# Mutating an antibody Fv against a Vibrio antitoxin

The target is a Vibrio antitoxin Xre/MbcA/ParS toxin-binding domain-containing protein: MCKSNHKVPSDFYNYKTLEIIRLGLSTDYFYFAKEELQLSKRELSRLIGLNINSTLKLEGKNGRLPPKSSEKLLMILDLLQQLDSYFGERETSLKWLKKPNIFTGNMPPLSVCDTAVGINLVANEITLLKYGLTA

The starting Fv, with heavy (HC) and light (LC) chains each numbered sequentially: VH: QVQLVESGGGSVQPGRSLRLSCEASGFTFDDHNMHWVRQPPGKGLEWVSSIIYDGNRTAYADSVKGRFTISRDNARNSLYLQMNSLRLEDTAFYYCAKSEVGVLFILFKFDYWGQGTLVTVSS VL: QSVLTQPPSASGTPGQRVTISCSGSSSSKKRRSVYWYQQLPGTAPKLLIYRNDERASGVPDRFSGSRSGTSASLAISGLRSEDEADYYCAARSSNRSDTPVFGTGTKVTVL

Here is the predicted structure of the unmutated complex.
Amino acid sequence: MCKSNHKVPSDFYNYKTLEIIRLGLSTDYFYFAKEELQLSKRELSRLIGLNINSTLKLEGKNGRLPPKSSEKLLMILDLLQQLDSYFGERETSLKWLKKPNIFTGNMPPLSVCDTAVGINLVANEITLLKYGLTA
Amino acid sequence: QVQLVESGGGSVQPGRSLRLSCEASGFTFDDHNMHWVRQPPGKGLEWVSSIIYDGNRTAYADSVKGRFTISRDNARNSLYLQMNSLRLEDTAFYYCAKSEVGVLFILFKFDYWGQGTLVTVSS
Amino acid sequence: QSVLTQPPSASGTPGQRVTISCSGSSSSKKRRSVYWYQQLPGTAPKLLIYRNDERASGVPDRFSGSRSGTSASLAISGLRSEDEADYYCAARSSNRSDTPVFGTGTKVTVL
């Protein structure tokens, strides 16, 4: 979705974001996302396609996430930010992400975000919420 | 070497305005989120404001919201704090701080700090 | 009104171990990473520990951080005269604004 609104936050779809994804996010972003999503290390690692052993190695080093994991992490955090903008409350956004929903075949929306298709499905549903369309 | 140099501090009466500046060097300024943290003399640290790398998002402590404005000029490697309607309780050393590279979110890991500039608000 | 409470002071003789606590409200289900800052007399703060227990670059391994439940600790082993400073914990607030909060500060004195 292309943003054109006045005083919008940083657009996820810009070339600076691409450069940072290719460099790889620091482990600080992994732990930030873990806190924001209220997930275990294992749950978040699985969601972004990170091997649990690699996650343990990152804890012992000032390393960077692989580009694919970095991209998923940023996309999921962007979805959370969009939900926060709509609901006005983080706990409500997290409940929406974690409760089974019919648009995802009675699965939690967050659980399908392990794939690009799933992330797009969730993004489309958030767009419907924000602009007053019924699902 | 990272350097952050604050300026613009001074003594003012309540209700007046001041503008603080922070000149940055030794890193790619427009890749980093920036922060203001203050410390009243003899007291503890208090976060004041943060701004993301491109300036499009800001955050403020409740005590300064509506009175202070954080901004940045990436072409000049400069961070600013416009302080309006100053109060006695705004008297403090004001530090400029940076975090590591940010994209969408303010991370509150302040890895380098300037030496501070003193703002005194008194009758 | 989130507050990170630290003891106002702590002291030890050279070579001793000093521990500084940092505690906040436990009513929130959120677990926030804790940071520690050292402020030497007359200087700006310096990042010491991030993400509960990771040492910042150049920080000696005699500084260690830990977390247990809603409480965090900084330990200084092998205390040295140059460790005499103020120490602050910090974390994101668990209230609705999610803004950073510093602890009340601990003055460490080397006897």

All structures and outcomes here are computed predictions, not laboratory measurements.

## Serine in place of HC Asp30

HC Asp30, in CDR-H1, only grazes target Lys16. Which binds more strongly, the serine variant or the starting design?

Result: The variant is predicted to be stronger and is kept. Serine also grazes Lys16, and HC Gly102 loses a backbone hydrogen bond to target Tyr29, so the contacts do not explain the gain.

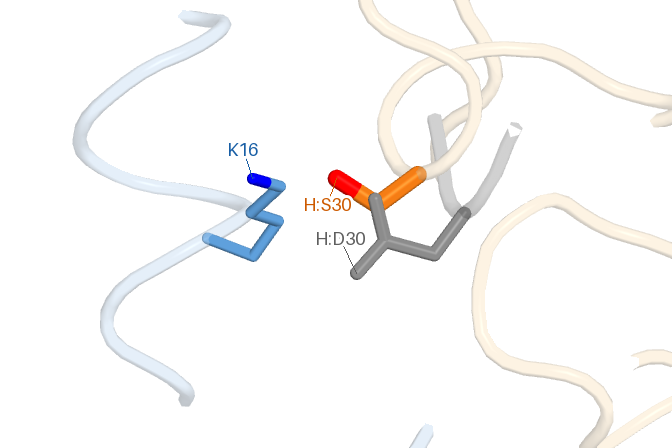
Serine (orange) in place of HC Asp30 (gray), with target Lys16 (blue). In every panel, a dashed line is a polar contact in that particular model; the text counts only contacts that most of the models share.

## Serine in place of HC Val101, tyrosine in place of HC Phe105, proline in place of LC Ala56

In CDR-H3, Val101 lies against target Ile20, and Phe105 against target Phe32, Leu77 and Gln81. LC Ala56 makes no lasting contact. Do these mutations hurt binding?

Result: Yes, predicted binding suffers. Serine gives up the Ile20 packing, while tyrosine adds hydrogen bonds to the backbone of Leu77 and Gln81. No single mutation can be blamed.

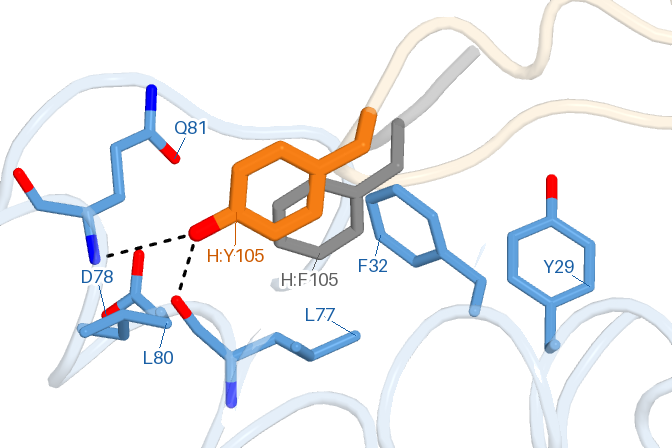
Tyrosine in place of HC Phe105, with target Phe32, Leu77 and Gln81.

## Isoleucine in place of HC Leu104, histidine in place of LC Arg32, tyrosine in place of LC Arg51

HC Leu104 contacts target Asp11, Phe12, Leu74 and Asp78. LC Arg32 pairs with target Glu36, and LC Arg51 rests on target Tyr31. Would this variant loosen the binder's grip?

Result: Yes, the modelled grip weakens. The binder shifts, isoleucine loses Leu74 and Asp78, and histidine loses the salt bridge. These losses may outweigh the tyrosine's new contacts with target Asp28.

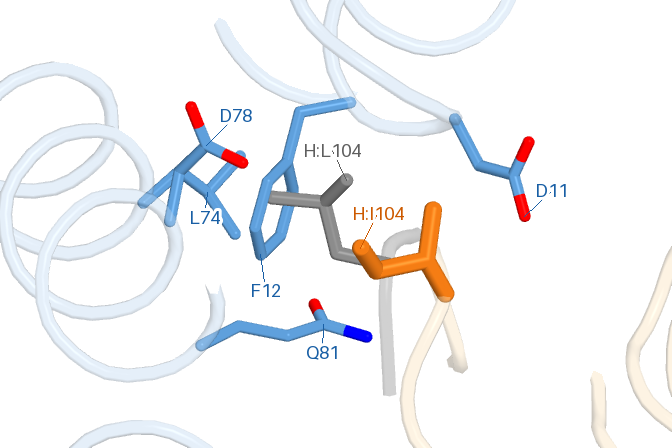
Isoleucine in place of HC Leu104, with target Asp11, Phe12, Leu74 and Asp78.

## Serine in place of HC Phe105, asparagine in place of HC Lys109, lysine in place of LC Arg32

HC Phe105 sits against target Phe32, Leu77 and Gln81. HC Lys109 and LC Arg32 form salt bridges with target Asp28 and Glu36, respectively. Would these mutations mature affinity?

Result: No, predicted affinity erodes sharply. The new lysine keeps the Glu36 bridge, but serine misses Leu77 and asparagine only brushes Asp28. Losing both a ring and a charge pair is the likely cost.

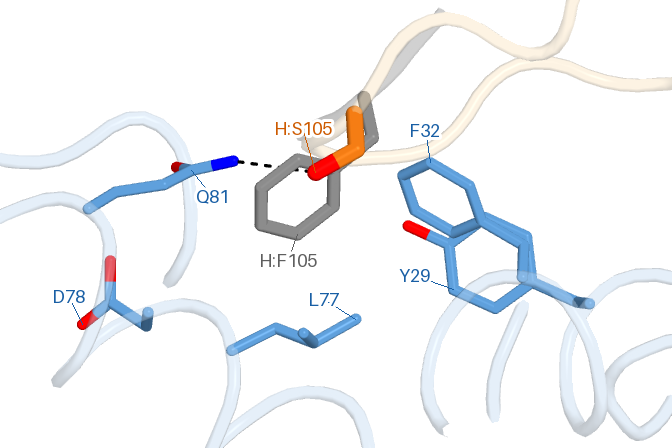
Serine in place of HC Phe105, with target Tyr29, Phe32, Leu77 and Gln81.

## Arginine in place of HC Tyr53, proline in place of HC Glu100, arginine in place of HC Lys109

HC Tyr53, in CDR-H2, leans on target Lys16, HC Glu100 skims target Tyr29, and HC Lys109 pairs with target Asp28. Suppose all three are swapped. Is that an upgrade?

Result: No, it is a predicted downgrade. Both arginines preserve the earlier contacts, and proline lightly touches target Ser26 and Asp28. Proline might strain CDR-H3, but the contacts reveal no clear cause.

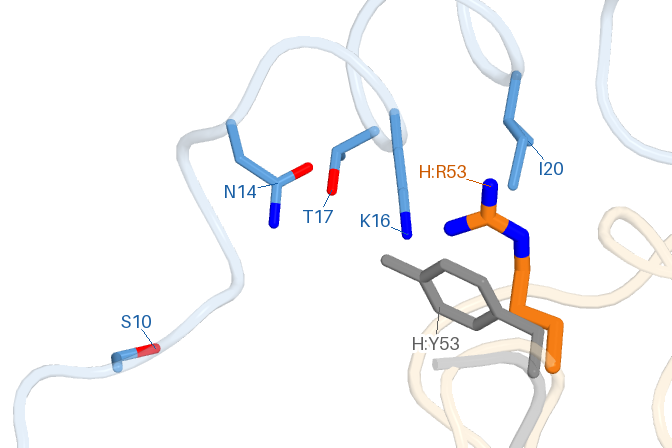
Arginine in place of HC Tyr53, with target Asn14, Lys16 and Ile20.

## Glycine in place of HC Ser30, asparagine in place of HC Gly102, tryptophan in place of HC Phe105

HC Ser30 grazes target Lys16, HC Gly102 grazes target Ile20 and Tyr29, and HC Phe105 nestles against target Phe32, Leu77 and Gln81. Which binds more strongly, this variant or the best design so far?

Result: The best design so far, by a wide predicted margin. The binder moves, glycine and asparagine make no stable contact, and tryptophan scarcely reaches Phe32 and Gln81. The added bulk may keep CDR-H3 from seating.

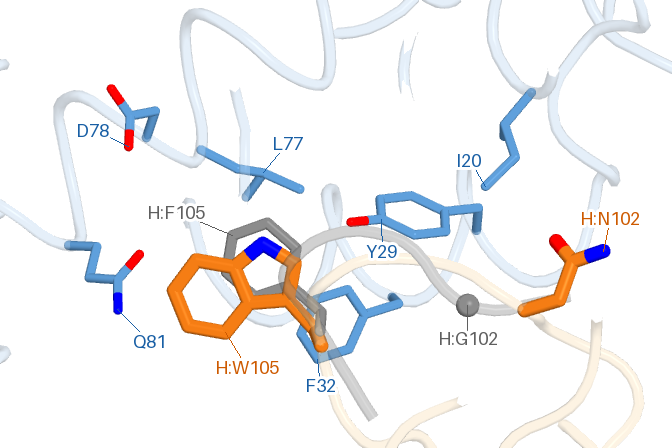
Tryptophan in place of HC Phe105 and asparagine in place of HC Gly102, with target Ile20, Tyr29, Phe32 and Gln81.

## Asparagine in place of HC Asp31, tyrosine in place of HC Phe105, aspartate in place of HC Phe108

HC Asp31 forms a salt bridge with target Lys16, HC Phe105 meets target Phe32, Leu77 and Gln81, and HC Phe108 has no regular target partner. Do these mutations hurt binding?

Result: No, they are predicted to help, and all three are carried forward. Asparagine hydrogen-bonds to Lys16. Tyrosine keeps the ring's packing and bonds to the backbone of Leu77 and Gln81, while HC Leu104 gains a backbone hydrogen bond to Gln81. This anchoring may offset the salt bridges that LC Arg92 loses, though the credit cannot be divided.

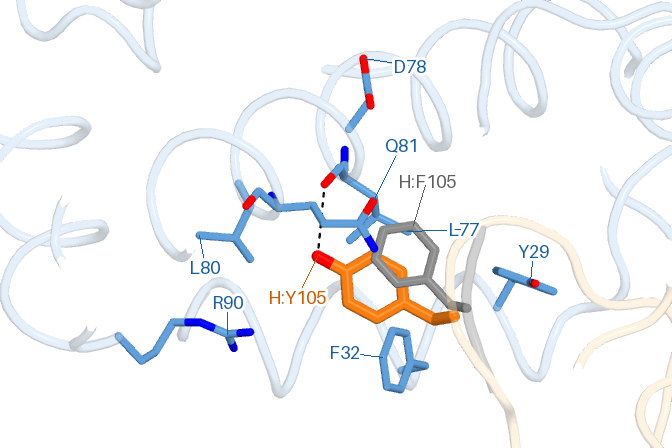
Tyrosine in place of HC Phe105, with target Phe32, Leu77 and Gln81.

## Leucine in place of HC Tyr53, serine in place of HC Val101, proline in place of LC Ala56

HC Tyr53 now hydrogen-bonds to target Asn14 and lies along target Lys16. HC Val101 contacts target Ile20, and LC Ala56 has no lasting contact. Would this variant weaken the grip?

Result: No, the computed grip improves, making this the best design so far. Leucine covers Lys16 and Ile20, and HC Asn31 also reaches Ile20, perhaps replacing the packing that serine gives up. The same serine and proline appeared in an earlier losing variant, so the accompanying residues seem to matter.

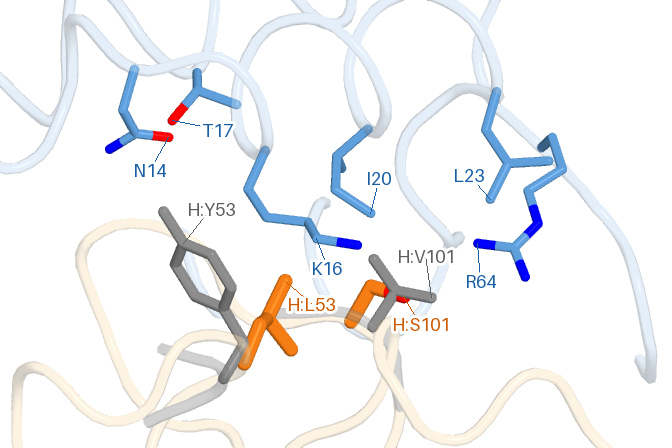
Leucine in place of HC Tyr53 and serine in place of HC Val101, with target Asn14, Lys16 and Ile20.

## Leucine in place of HC Asp54, isoleucine in place of HC Val103, lysine in place of LC Arg31

HC Val103 fits against target Thr17, Ile20 and Leu74. HC Asp54 skims target Asn14, and LC Arg31 skims target Glu35. Is this an affinity-maturing change?

Result: No, expected affinity falls. Leucine gains packing against target Lys16, but HC Ser30 loses its backbone bond to that residue, and both the new isoleucine and HC Leu53 lose Ile20. Disturbing this patch plausibly costs more than it adds.

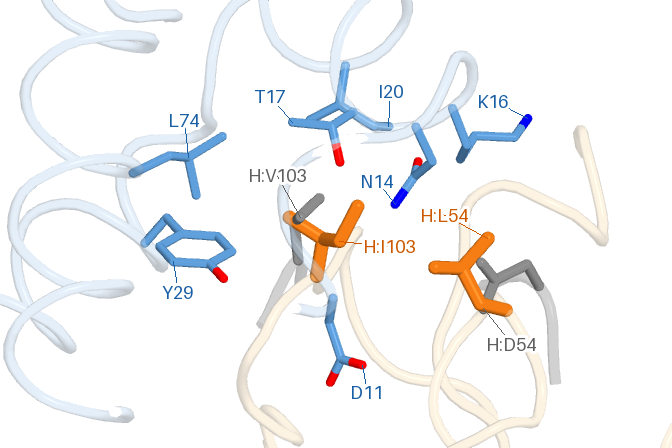
Isoleucine in place of HC Val103 and leucine in place of HC Asp54, with target Lys16, Thr17, Ile20 and Leu74.

## Isoleucine in place of HC Val103

Besides touching target Thr17, Ile20 and Leu74, this valine makes a backbone hydrogen bond to target Tyr29. Suppose isoleucine goes in alone. Is that an upgrade?

Result: No, it is modelled as a downgrade. All those contacts persist, so they do not explain the loss. The site may be too snug for an extra carbon.

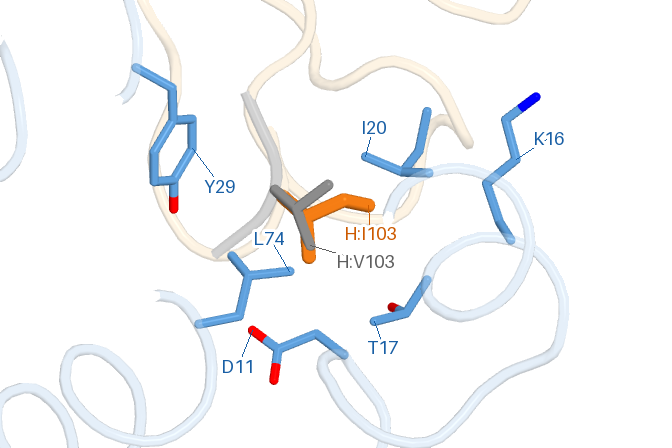
Isoleucine in place of HC Val103, with target Thr17, Ile20, Tyr29 and Leu74.

## Phenylalanine in place of HC Tyr105

In the best design so far, this tyrosine rests on target Phe32 and Leu77. Which binds more strongly, that design or the phenylalanine variant?

Result: The tyrosine design is predicted to bind far more strongly. Phenylalanine holds no stable contact here, although it packed well in earlier designs. The hydroxyl, previously bonded to the target's backbone, probably helps seat the ring.

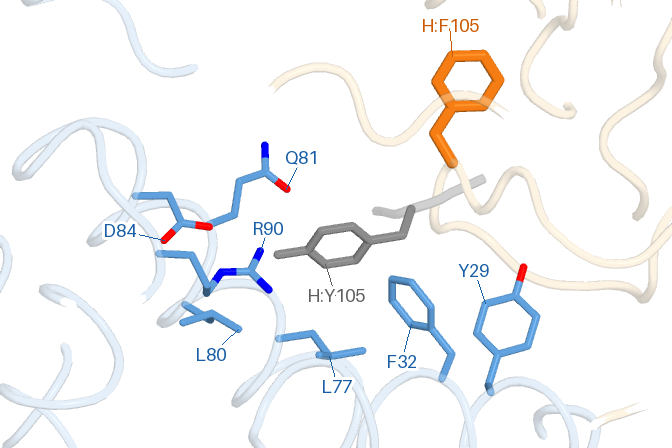
Phenylalanine in place of HC Tyr105, with target Phe32, Leu77 and Gln81.

## Phenylalanine in place of HC Leu53

HC Leu53 lies against target Lys16 and Ile20. Does phenylalanine hurt binding?

Result: Yes, predicted binding drops. The ring reaches both residues, but HC Ser30 loses its backbone bond to Lys16, and LC Arg92 loses target Phe32 and Glu35. A larger side chain may nudge other contacts out of alignment.

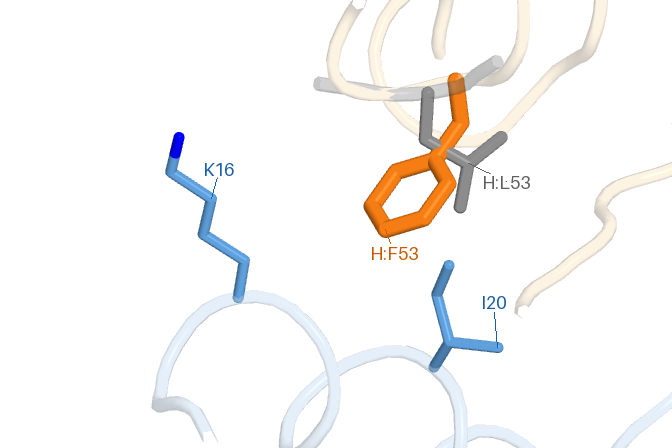
Phenylalanine in place of HC Leu53, with target Lys16 and Ile20.

## Leucine in place of HC Asp54, glycine in place of LC Lys30, aspartate in place of LC Ser93

HC Asp54 brushes target Asn14, and neither LC residue consistently touches the target. Would this variant hurt the grip?

Result: No, binding is expected to hold steady, and the variant is not adopted. Leucine again meets target Lys16, while HC Ser30 loses its backbone bond there and HC Leu53 loses target Ile20. Gains and losses may cancel.

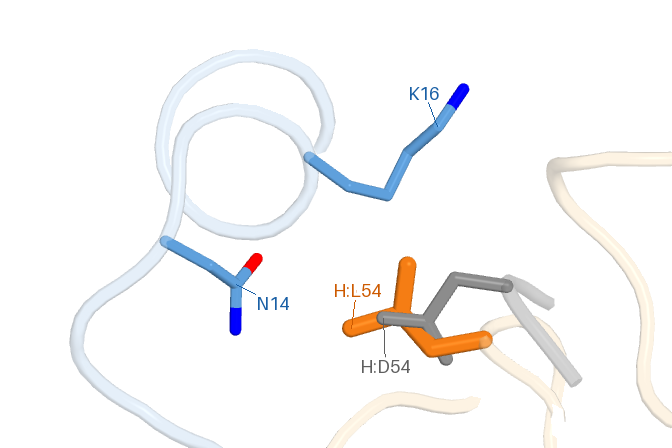
Leucine in place of HC Asp54, with target Asn14 and Lys16.

## Tyrosine in place of LC Arg92

This CDR-L3 arginine lies on target Phe32 and forms salt bridges with target Glu35 and Glu36. Would tyrosine mature affinity?

Result: No, predicted affinity falls steeply. The variant cannot be placed reliably on the target, so its contacts are unknown. A neutral ring presumably cannot replace a positive charge beside two glutamates.

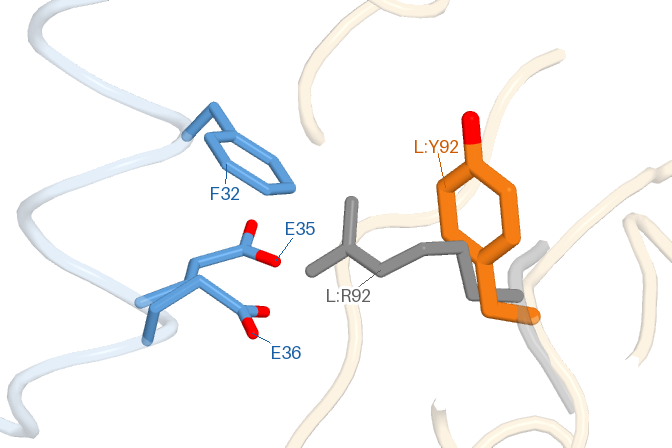
Tyrosine in place of LC Arg92, overlaid on the earlier design's pose, with target Phe32, Glu35 and Glu36.

## Lysine in place of LC Arg31

This CDR-L1 arginine only just reaches target Glu35. Suppose lysine is swapped in. Is that an upgrade?

Result: No, the prediction is more of a wash, and arginine stays. Lysine keeps the charge and the glancing contact, which probably suffices, although a hydrogen bond and a salt bridge drop out elsewhere.

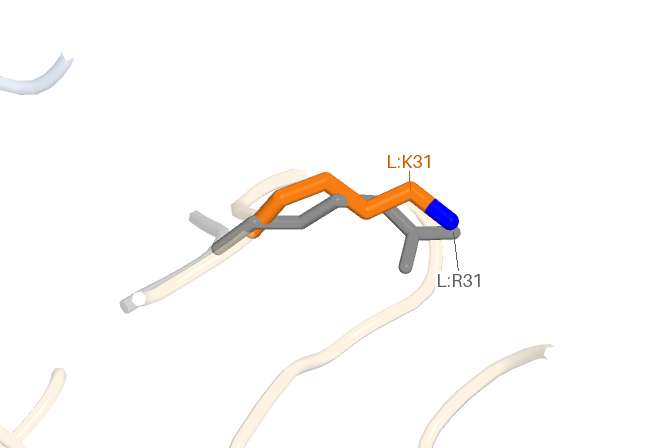
Lysine in place of LC Arg31, with no target residue near enough to draw.

## The final design and what the target wants

The best design overall carries HC Ser30, Asn31, Leu53, Ser101, Tyr105 and Asp108, plus LC Pro56. It has a confidently modelled interface and is predicted to bind far better than the start.

Its sequence: VH: QVQLVESGGGSVQPGRSLRLSCEASGFTFSNHNMHWVRQPPGKGLEWVSSIILDGNRTAYADSVKGRFTISRDNARNSLYLQMNSLRLEDTAFYYCAKSESGVLYILDKFDYWGQGTLVTVSS VL: QSVLTQPPSASGTPGQRVTISCSGSSSSKKRRSVYWYQQLPGTAPKLLIYRNDERPSGVPDRFSGSRSGTSASLAISGLRSEDEADYYCAARSSNRSDTPVFGTGTKVTVL

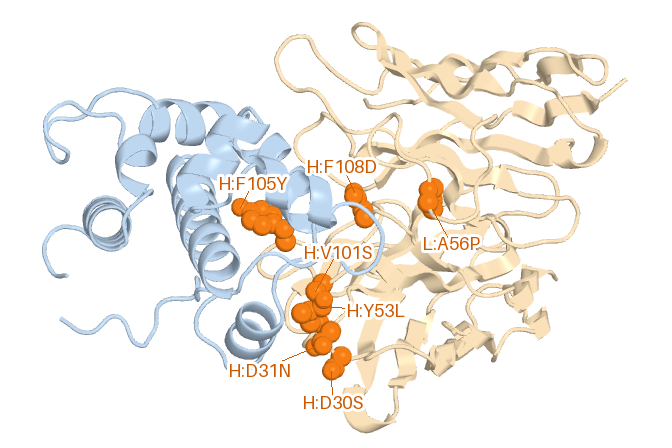
The final complex, with the target pale blue, the binder pale orange and the mutated side chains as orange spheres.

The predictions favor a closely fitted, largely hydrophobic CDR-H3: valine at HC 103 against target Thr17, Ile20 and Leu74, leucine at HC 104 against target Phe12 and Leu74, and tyrosine at HC 105 against target Phe32 and Leu77. Leucine at HC 53 suits target Lys16 and Ile20. Around this core, positive side chains meet the target's acids: LC Arg92 pairs with Glu35 and Glu36, LC Arg32 with Glu36, and HC Lys109 with Asp28. Single mutations support the choices at HC 53, 103 and 105 and LC 92, while the others rest on contacts and combined mutations.

The predictions argue against extra bulk at HC 53 or 103 and, most strongly, against removing the hydroxyl of HC Tyr105 or trading LC Arg92 for a neutral ring.